# Designing a minibinder against methylglyoxal synthase

The binder covers a largely helical surface of bacterial methylglyoxal synthase, where exposed hydrophobic side chains lie among polar and charged ones. It is a 91-residue minibinder, and its first two helices supply most of the starting contacts.

Target sequence: MKQHKVIALVAHDNRKRDLIEWVSWNHALLAQHSLVCTGTTGRLVEEALARKAGETKGPKPPAPPIRKLKSGPLGGDQQLGALIAEGHIDIVIFFWDPMEPQPHDVDVKALLRIAVVYNIPMACSRSSADFLISSPLLNKVYEPALTDYSGYIKRKVEGD

Starting binder: GRKDRAEVLIEVFWEDIKEDPEDFDSYYYWAYLVARRGKPPSPLLREFIRLLKRAYRKGKGKLSPSYREFYRMIIELFEKGDFERFLALFR

Structure prediction before any mutation:
């Protein structure tokens, strides 16, 4: 990961308010990085960061770049999974709703598998997100170790 | 490498499909990763389409209208072998 991170911000509908409050609280840290959001979440994040910039005394930090993915099941969550698989996301902040077993916008299970296989940091709760964004690694070059799956892949190909 | 990780995920999602054939997101991620890699072997492609068609018939009532259309489109494009058009949906 480069010193400048690409951070995905994702929330189920019932968690969007909590995510926006978290973004507002951490606006100064987040402004140092690039953000990737689904369309609805991206608009709300953009508005929250603009509001905090207007309230900031002294020099205003530049607004962070925000990539707004598509909304809905045909776009946003599929695009996010693809971006992770391509290595374009460094960190995932995903406020999911535990009271809805299969939410319509983004599948936690599939994203967890992808994030674990690529060994990218993922926070699924506000407390985990607080610890992650407060890490001294946030503003450093960091190369996550990748698990060597070559033995597993070779065995599957030869053994089939 | 990132290609090795894609192969692991293809195997993981394939196992998820076999263990829970109505887990529609596993079909999508398998389809995406395989289309990115290139044409799958014909027997594997035929088995994927067969499983997805069966899951769609049994489980489409649990899908939103947008997701029903999305999975119908995956079936159509994979039956035609039109992986380039499938990948273009995400650009």
């Amino acid at each position: 990961m480069k010193q400048h991170k690409v951070i995905a911000l994702v929330a189920h509908d019932n968690r969007k308010r909590d995510l926006i409050e978290w973004v507002s609280w951490n606006h100064a840290l987040l402004a140092q990085h690039s953000l990737v959001c689904t369309g609805t979440t991206g608009r709300l994040v953009e508005e929250a960061l603009a509001r905090k910039a207007g309230e900031t005394k002294g020099p205003k930090p530049p607004a962070p770049p925000i990539r707004k993915l598509k909304s809905g099941p045909l776009g946003g969550d599929q695009q996010l999974g693809a971006l992770i698989a391509e290595g374009h996301i460094d960190i995932v902040i995903f406020f999911w709703d535990p009271m809805e077993p299969q939410p319509h916008d983004v599948d936690v299970k599939a994203l967890l598998r992808i994030a674990v296989v690529y060994n990218i940091p993922m926070a699924c709760s506000r407390s985990s997100a607080d610890f992650l964004i407060s890490s001294p690694l946030l503003n450093k070059v960091y190369e996550p170790a990748l698990t060597d799956y070559s033995g597993y892949i070779k065995r599957k190909v030869e053994g089939d | 490498g990132r290609k090795d990780r894609a192969e692991v995920l293809i195997e993981v999602f394939w196992e998820d499909i076999k263990e829970d054939p109505e887990d529609f997101d596993s079909y999508y991620y398998w389809a995406y990763l395989v289309a990115r890699r290139g044409k799958p072997p014909s027997p594997l492609l035929r088995e994927f389409i067969r499983l997805l068609k069966r899951a769609y018939r049994k489980g489409k009532g649990k899908l939103s209208p947008s997701y029903r259309e999305f999975y119908r489109m995956i079936i159509e494009l994979f039956e035609k072998g039109d992986f380039e058009r499938f990948l273009a949906l995400f650009r």

All structures here are computed, and effects on binding are judged from these models rather than measured. Each mutant is built on, and compared with, the running best, which is initially the starting binder. Substitutions are always in the binder.

## L9→V and E11→I

In helix 1, L9 packs against target I114, V117 and Y118, while E11 rests on target Y152. In the prediction, L9→V with E11→I seems not to matter for binding, and neither is kept.

V9 retains only V117, whereas I11 reaches target I153 and K156 as well as Y152. A loss at one position may offset a gain at the other.

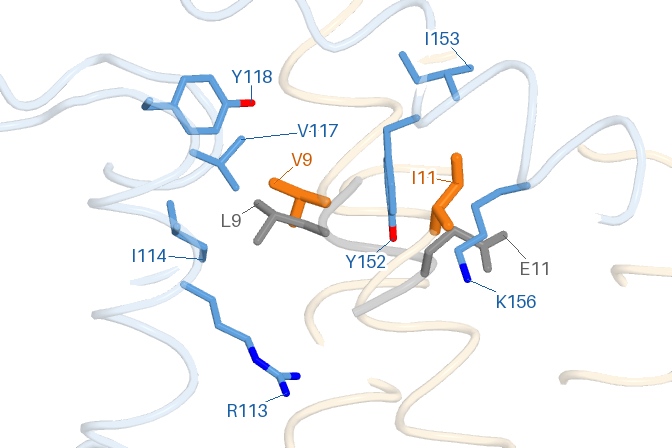
L9→V and E11→I near target I114, V117, Y118, Y152, I153 and K156, with old side chains gray, new ones orange and target residues blue. Throughout, dashed lines are the polar contacts of just the one model drawn; the text goes by what most predictions agree on, which may be fewer bonds.

## E11→I and Y29→F

E11→I is now paired with Y29→F in helix 2, where the tyrosine packs on target G81, A110 and I114. The pair is a predicted gain for binding and becomes the running best.

I11 again spans Y152, I153 and K156, and F29 keeps the tyrosine's contacts without its hydroxyl. Both plausibly suit nonpolar surroundings, but their contributions cannot be separated.

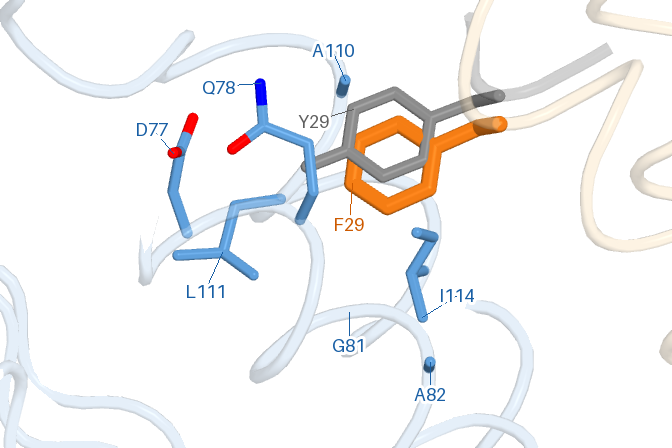
Y29→F beside target G81, A110 and I114.

## Y67→L

Y67, in helix 4, hydrogen-bonds to target D77. When placed in the running best, Y67→L leaves predicted binding about where it was, so tyrosine stays.

Leucine cannot make that bond and only grazes target P73 and Q78. The bond appears dispensable here, or is offset by small changes elsewhere.

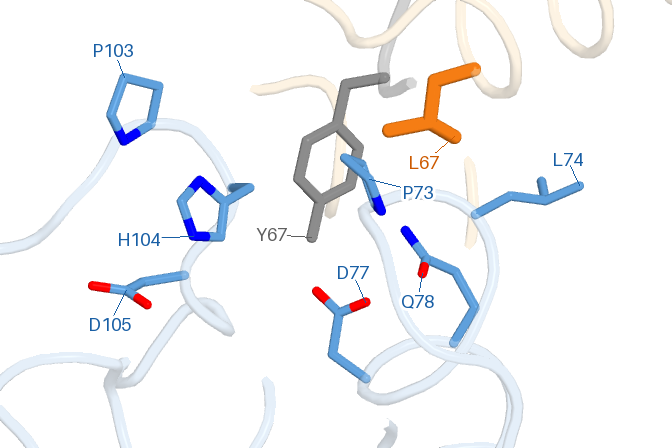
Y67→L near target P73, D77 and Q78.

## R5→Q and V8→A

In helix 1, R5 packs on target V117, Y118, L146 and Y149 and hydrogen-bonds to the backbones of V117 and T147. V8 touches target V117, Y149, Y152 and I153. The binder with R5→Q and V8→A is predicted to outbind the running best and replaces it.

Q5 keeps the packing and the T147 bond, while A8 gives up only V117. Smaller side chains may let the helix settle more comfortably.

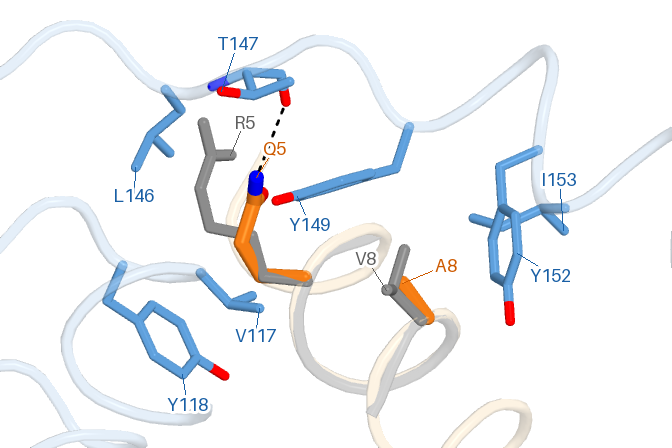
R5→Q and V8→A near target V117, Y118, T147, Y149 and Y152.

## Q5→R

Q5→R restores arginine alone, replacing the glutamine that bonds to the backbone of target T147. In predicted binding, the advantage goes to the running best, and Q5 stays.

R5 regains the bond to target V117, while binder D4 loses contact with target I153. The extra bond is not enough: a neutral amide may suit this largely hydrophobic site better than a long, charged side chain.

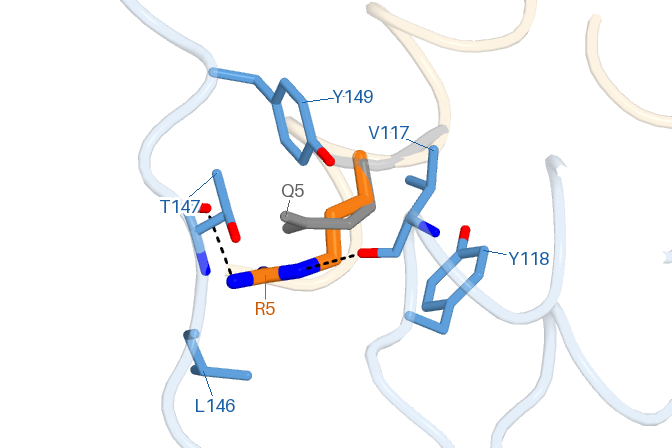
Q5→R among target V117, Y118, L146, T147 and Y149.

## Q5→R and K60→R

Q5→R, at the same site by target T147, now accompanies K60→R in helix 3, where the lysine has no lasting target contact. This mutant is predicted to reduce affinity sharply and is discarded.

R5 keeps its packing but makes neither backbone bond, and R60 also stays off the target. Position 5 is the likelier cause, though an indirect effect of R60 is possible.

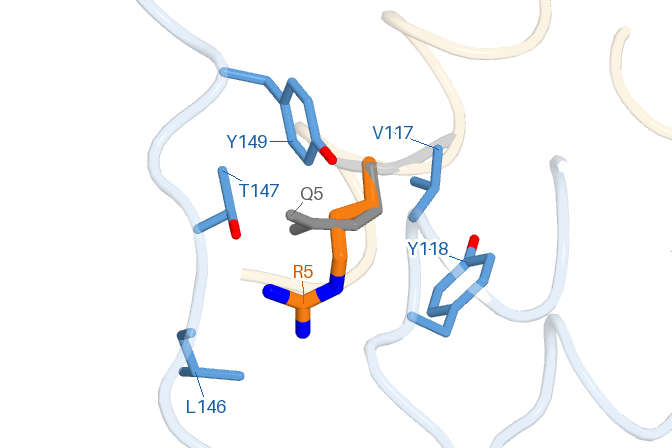
Q5→R near target V117, Y118 and T147.

## D16→A and Y28→S

D16, in helix 1, forms salt bridges with target K109 and R113, and Y28, in helix 2, packs on target Q78. In the model, D16→A with Y28→S seems to help binding, and both are carried forward.

A16 and S28 only brush R113 and Q78, respectively. However, binder D25 gains a hydrogen bond to Q78, and binder Y67 gains one to the backbone of target G72. Removing bulk may let these neighbors engage, and exposed salt bridges often contribute little.

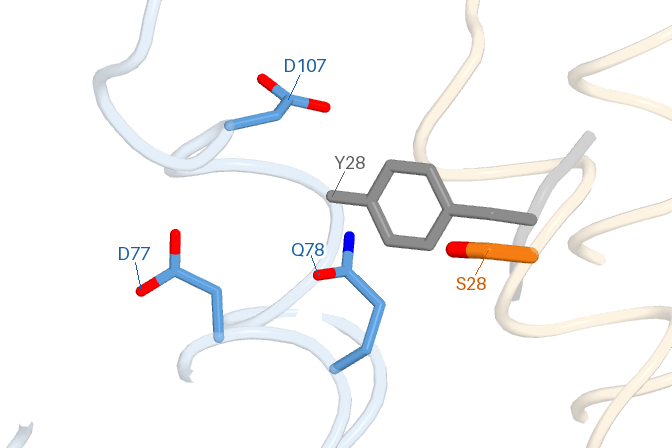
Y28→S near target D77, Q78 and D107.

## Q5→R in the A16/S28 background

Here Q5 bonds to the backbones of both target V117 and T147. Q5→R is a large predicted loss for binding, so glutamine remains.

Arginine preserves the packing but loses both bonds, and binder D25 and Y32 lose their bonds to target Q78 and E86. Glutamine's length probably places its polar end better against the target backbone.

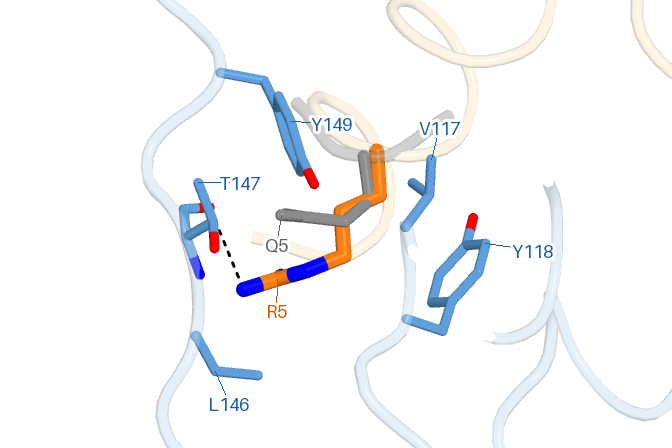
Q5→R beside target V117, T147 and Y149.

## R36→A and Y71→F

R36, in helix 2, lies against target E86, while Y71, in helix 4, just reaches target Q78. Placed in the running best, R36→A and Y71→F shift predicted binding unfavorably and are dropped.

A36 packs on target A82 and E86, but F71 has no persistent contact. Losing a positive charge near E86 or a hydroxyl near Q78 could each be responsible.

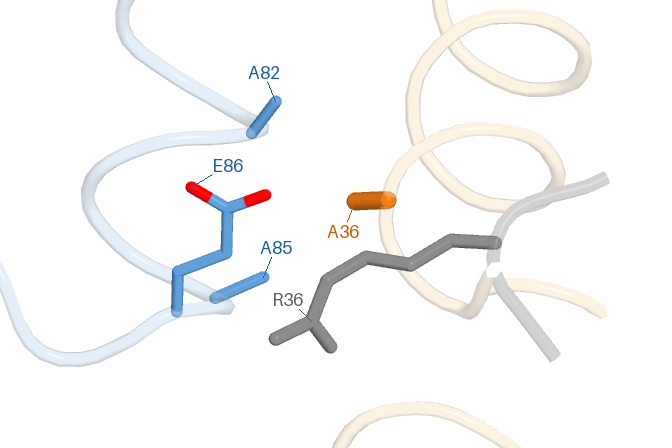
R36→A beside target A82 and E86.

## L33→F

L33, in helix 2, makes only glancing contact with target A85. The binder with L33→F is expected to outbind the running best and takes its place.

F33 packs on target A85, I114 and Y118. This single substitution suggests that the ring fills hydrophobic space that leucine leaves open.

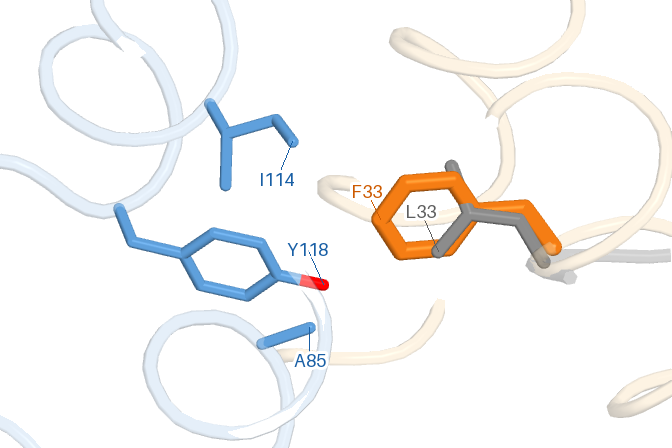
L33→F near target A85, I114 and Y118.

## F33→I and F90→L

F33 sits on target A85, I114 and Y118, and F90, in helix 5, packs on target Q78 and A82. With F33→I and F90→L, the predicted advantage lies heavily with the running best, which stands.

I33 has no stable target contact. L90 instead touches target G75 and makes a backbone hydrogen bond to Q79. Both rings' packing is lost, and either loss may matter.

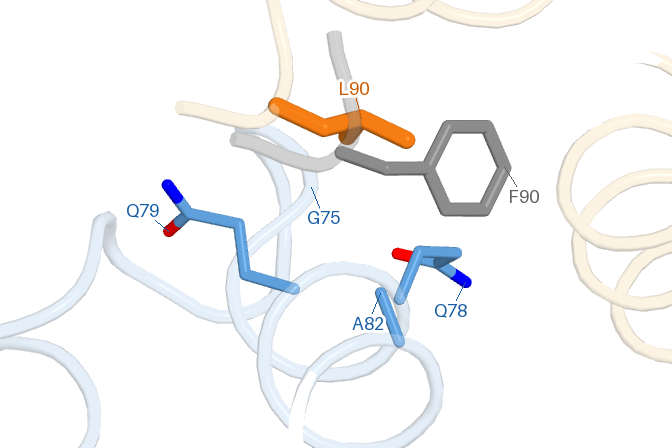
F90→L near target G75, Q78, Q79 and A82.

## D4→A and I11→Y

In helix 1, D4 touches target I153 and lies near the like-charged target D148. I11 packs on target Y152, I153 and K156. Together, D4→A and I11→Y are predicted to be roughly affinity-neutral and are not adopted.

A4 removes the possible repulsion but hardly reaches I153, while Y11 trades I153 for target V157. These positions may be tolerant, or the effects may cancel.

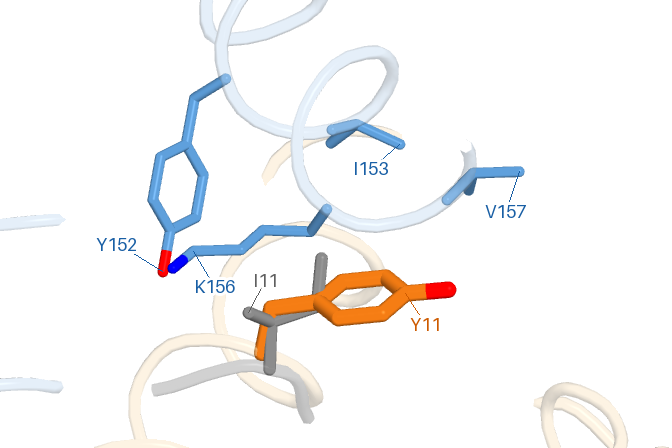
I11→Y near target Y152, I153, K156 and V157.

## F33→R and Y67→F

F33 covers target A85, I114 and Y118, while Y67 bonds to the backbone of target G72 and packs on P73 and H104. In the prediction, F33→R with Y67→F seems to hurt binding badly, and both are dropped.

R33 only skims A85 and Y118, and F67 loses the bond, barely reaching target P73 and Q78. Since leucine was tolerated at 67 in an earlier background, replacing the ring at 33 with a charge is the stronger suspect.

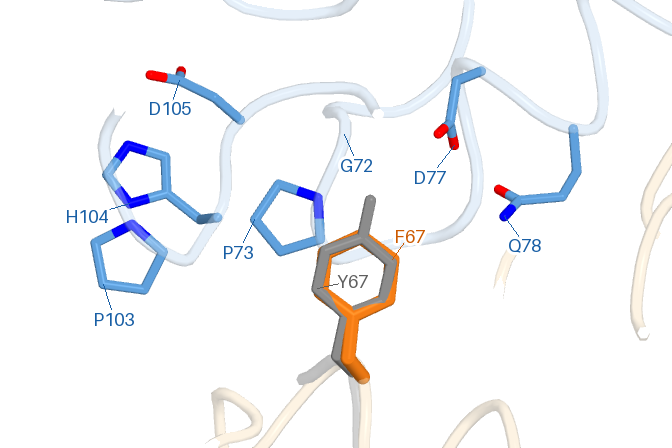
Y67→F near target G72, P73, Q78 and H104.

## S28→D and F33→M

S28 now packs on and hydrogen-bonds to target Q78, while F33 retains its hydrophobic patch. S28→D with F33→M amounts to a predicted loss for binding and is not kept.

D28 preserves the Q78 contacts but brings negative charge toward target D77 and D107, and binder D25 loses its bonds to Q78 and the D107 backbone. M33 touches only target A85. Repulsion and reduced packing are both plausible causes.

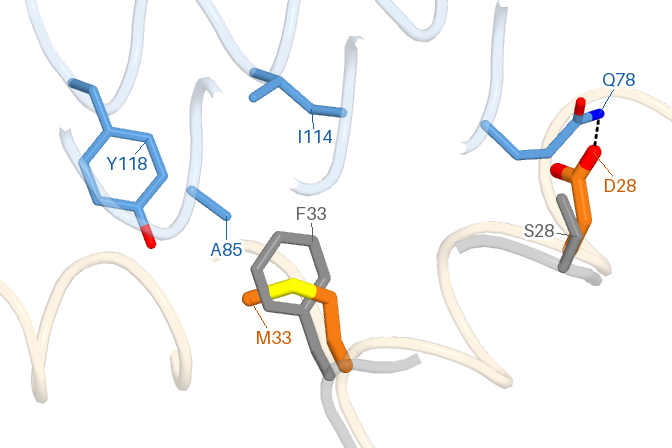
S28→D and F33→M near target Q78, A85, I114 and Y118.

## Y32→W and Y67→K

Y32, in helix 2, packs on target A82 and hydrogen-bonds to E86. Y67 contacts target G72, P73 and H104. Placed in the running best, Y32→W and Y67→K shift predicted binding favorably and are carried forward.

W32 gives up the hydrogen bond but spreads over target A82, A85 and E86. K67 keeps G72 and P73, adding a salt bridge to target D77 and a hydrogen bond to Q78. Broader packing and complementary charge may both contribute.

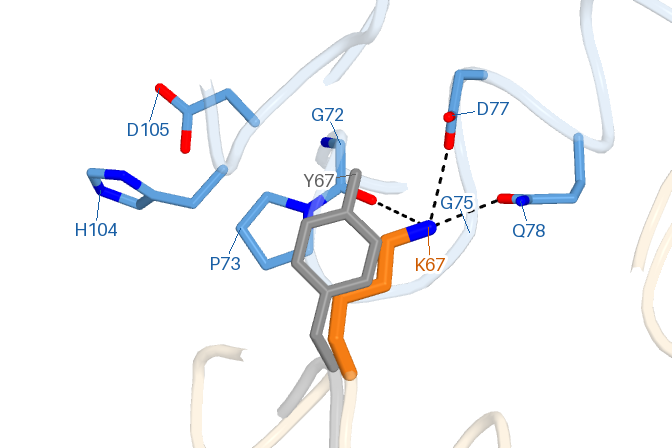
Y67→K near target G72, P73, D77 and Q78.

## S26→Q and F29→K

In helix 2, S26 grazes target R113, and F29 packs on target Q78, G81, A110 and I114. The binder with S26→Q and F29→K is predicted to underperform the running best by a wide margin and is set aside.

Q26 gains a hydrogen bond to R113, but K29 retains only A110 and I114, and binder K67 loses its bonds to target G72 and Q78. Placing a charge in a mostly nonpolar site probably outweighs the new bond.

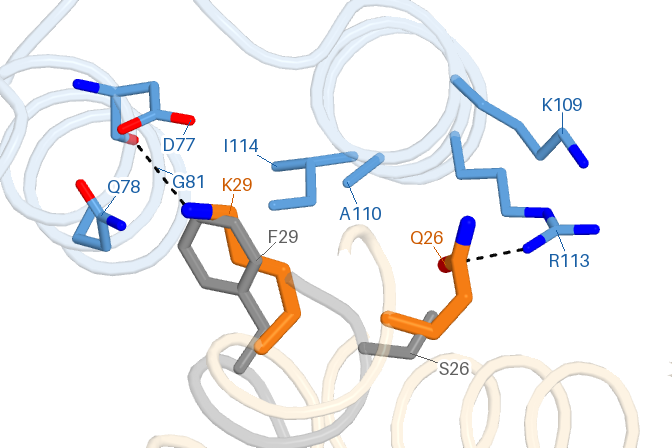
S26→Q and F29→K near target G81, A110, R113 and I114.

## L9→F and R91→I

L9 packs on target R113, I114, V117 and Y118, and the C-terminal R91 makes a backbone hydrogen bond to target Q79. With L9→F and R91→I, the predicted advantage goes strongly to the running best, which is retained.

F9 touches the same residues, but binder F33 loses target I114, perhaps through crowding. I91 loses the bond and only brushes target R67, K70 and Q79. Either substitution could account for the drop.

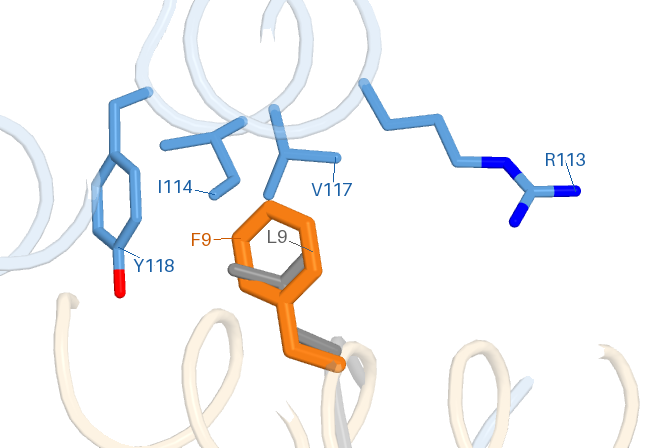
L9→F against target R113, I114, V117 and Y118.

## Q5→E and F29→Y

Q5 bonds to the backbone of target T147 amid hydrophobic residues, and F29 lies on target Q78, G81, A110 and I114. Q5→E with F29→Y is predicted to be strongly affinity-reducing, and neither is kept.

E5 loses target L146 and the T147 bond, probably because a carboxylate cannot donate a hydrogen bond as an amide can. Y29 keeps its packing and bonds to the backbone of target D77, but binder R2 and K67 lose bonds to the target backbone. The blame cannot be assigned to one substitution.

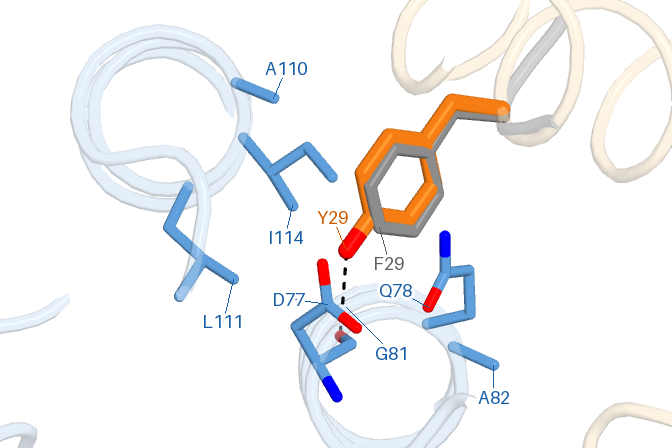
F29→Y near target D77, Q78, G81, A110 and I114.

## The final design

The overall best carries R5→Q, V8→A, E11→I, D16→A, Y28→S, Y29→F, Y32→W, L33→F and Y67→K. It is predicted to bind far better than the starting binder, with a confidently modelled interface.

Final binder: GRKDQAEALIIVFWEAIKEDPEDFDSYSFWAWFVARRGKPPSPLLREFIRLLKRAYRKGKGKLSPSKREFYRMIIELFEKGDFERFLALFR

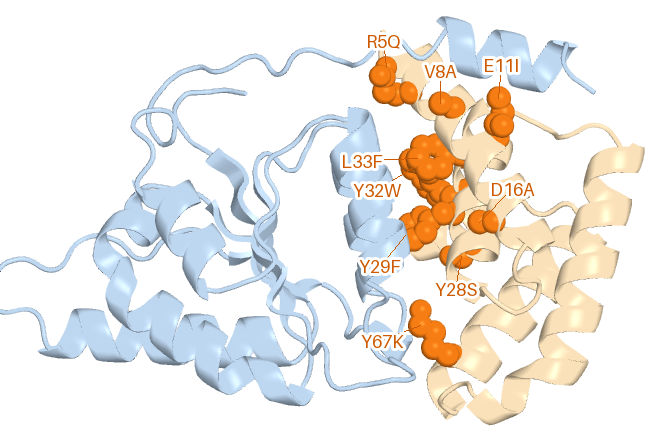
The final complex, with the target pale blue, the binder pale orange and side chains that differ from the start as orange spheres.

## What this target wants from a binder

The predictions favor hydrophobic coverage of target A85, A110, I114, V117 and Y118, supplied by binder L9, F13, F29 and F33. The clearest single-substitution evidence supports phenylalanine at 33 over leucine, and glutamine at 5 over arginine, with the neutral amide bonding to the backbone of target T147.

Other preferences rest on paired substitutions. They include small residues at binder positions 8, 16 and 28, isoleucine at 11 against target Y152 and I153, tryptophan at 32 over target A82 and A85, and lysine at 67 beside target D77.

The models argue against charge at binder positions 5, 29 and 33 and, less firmly, against extra bulk at 9, an acid at 28 or loss of the ring at 90. Overall, they favor well-fitted side chains over simply adding hydrogen bonds or salt bridges.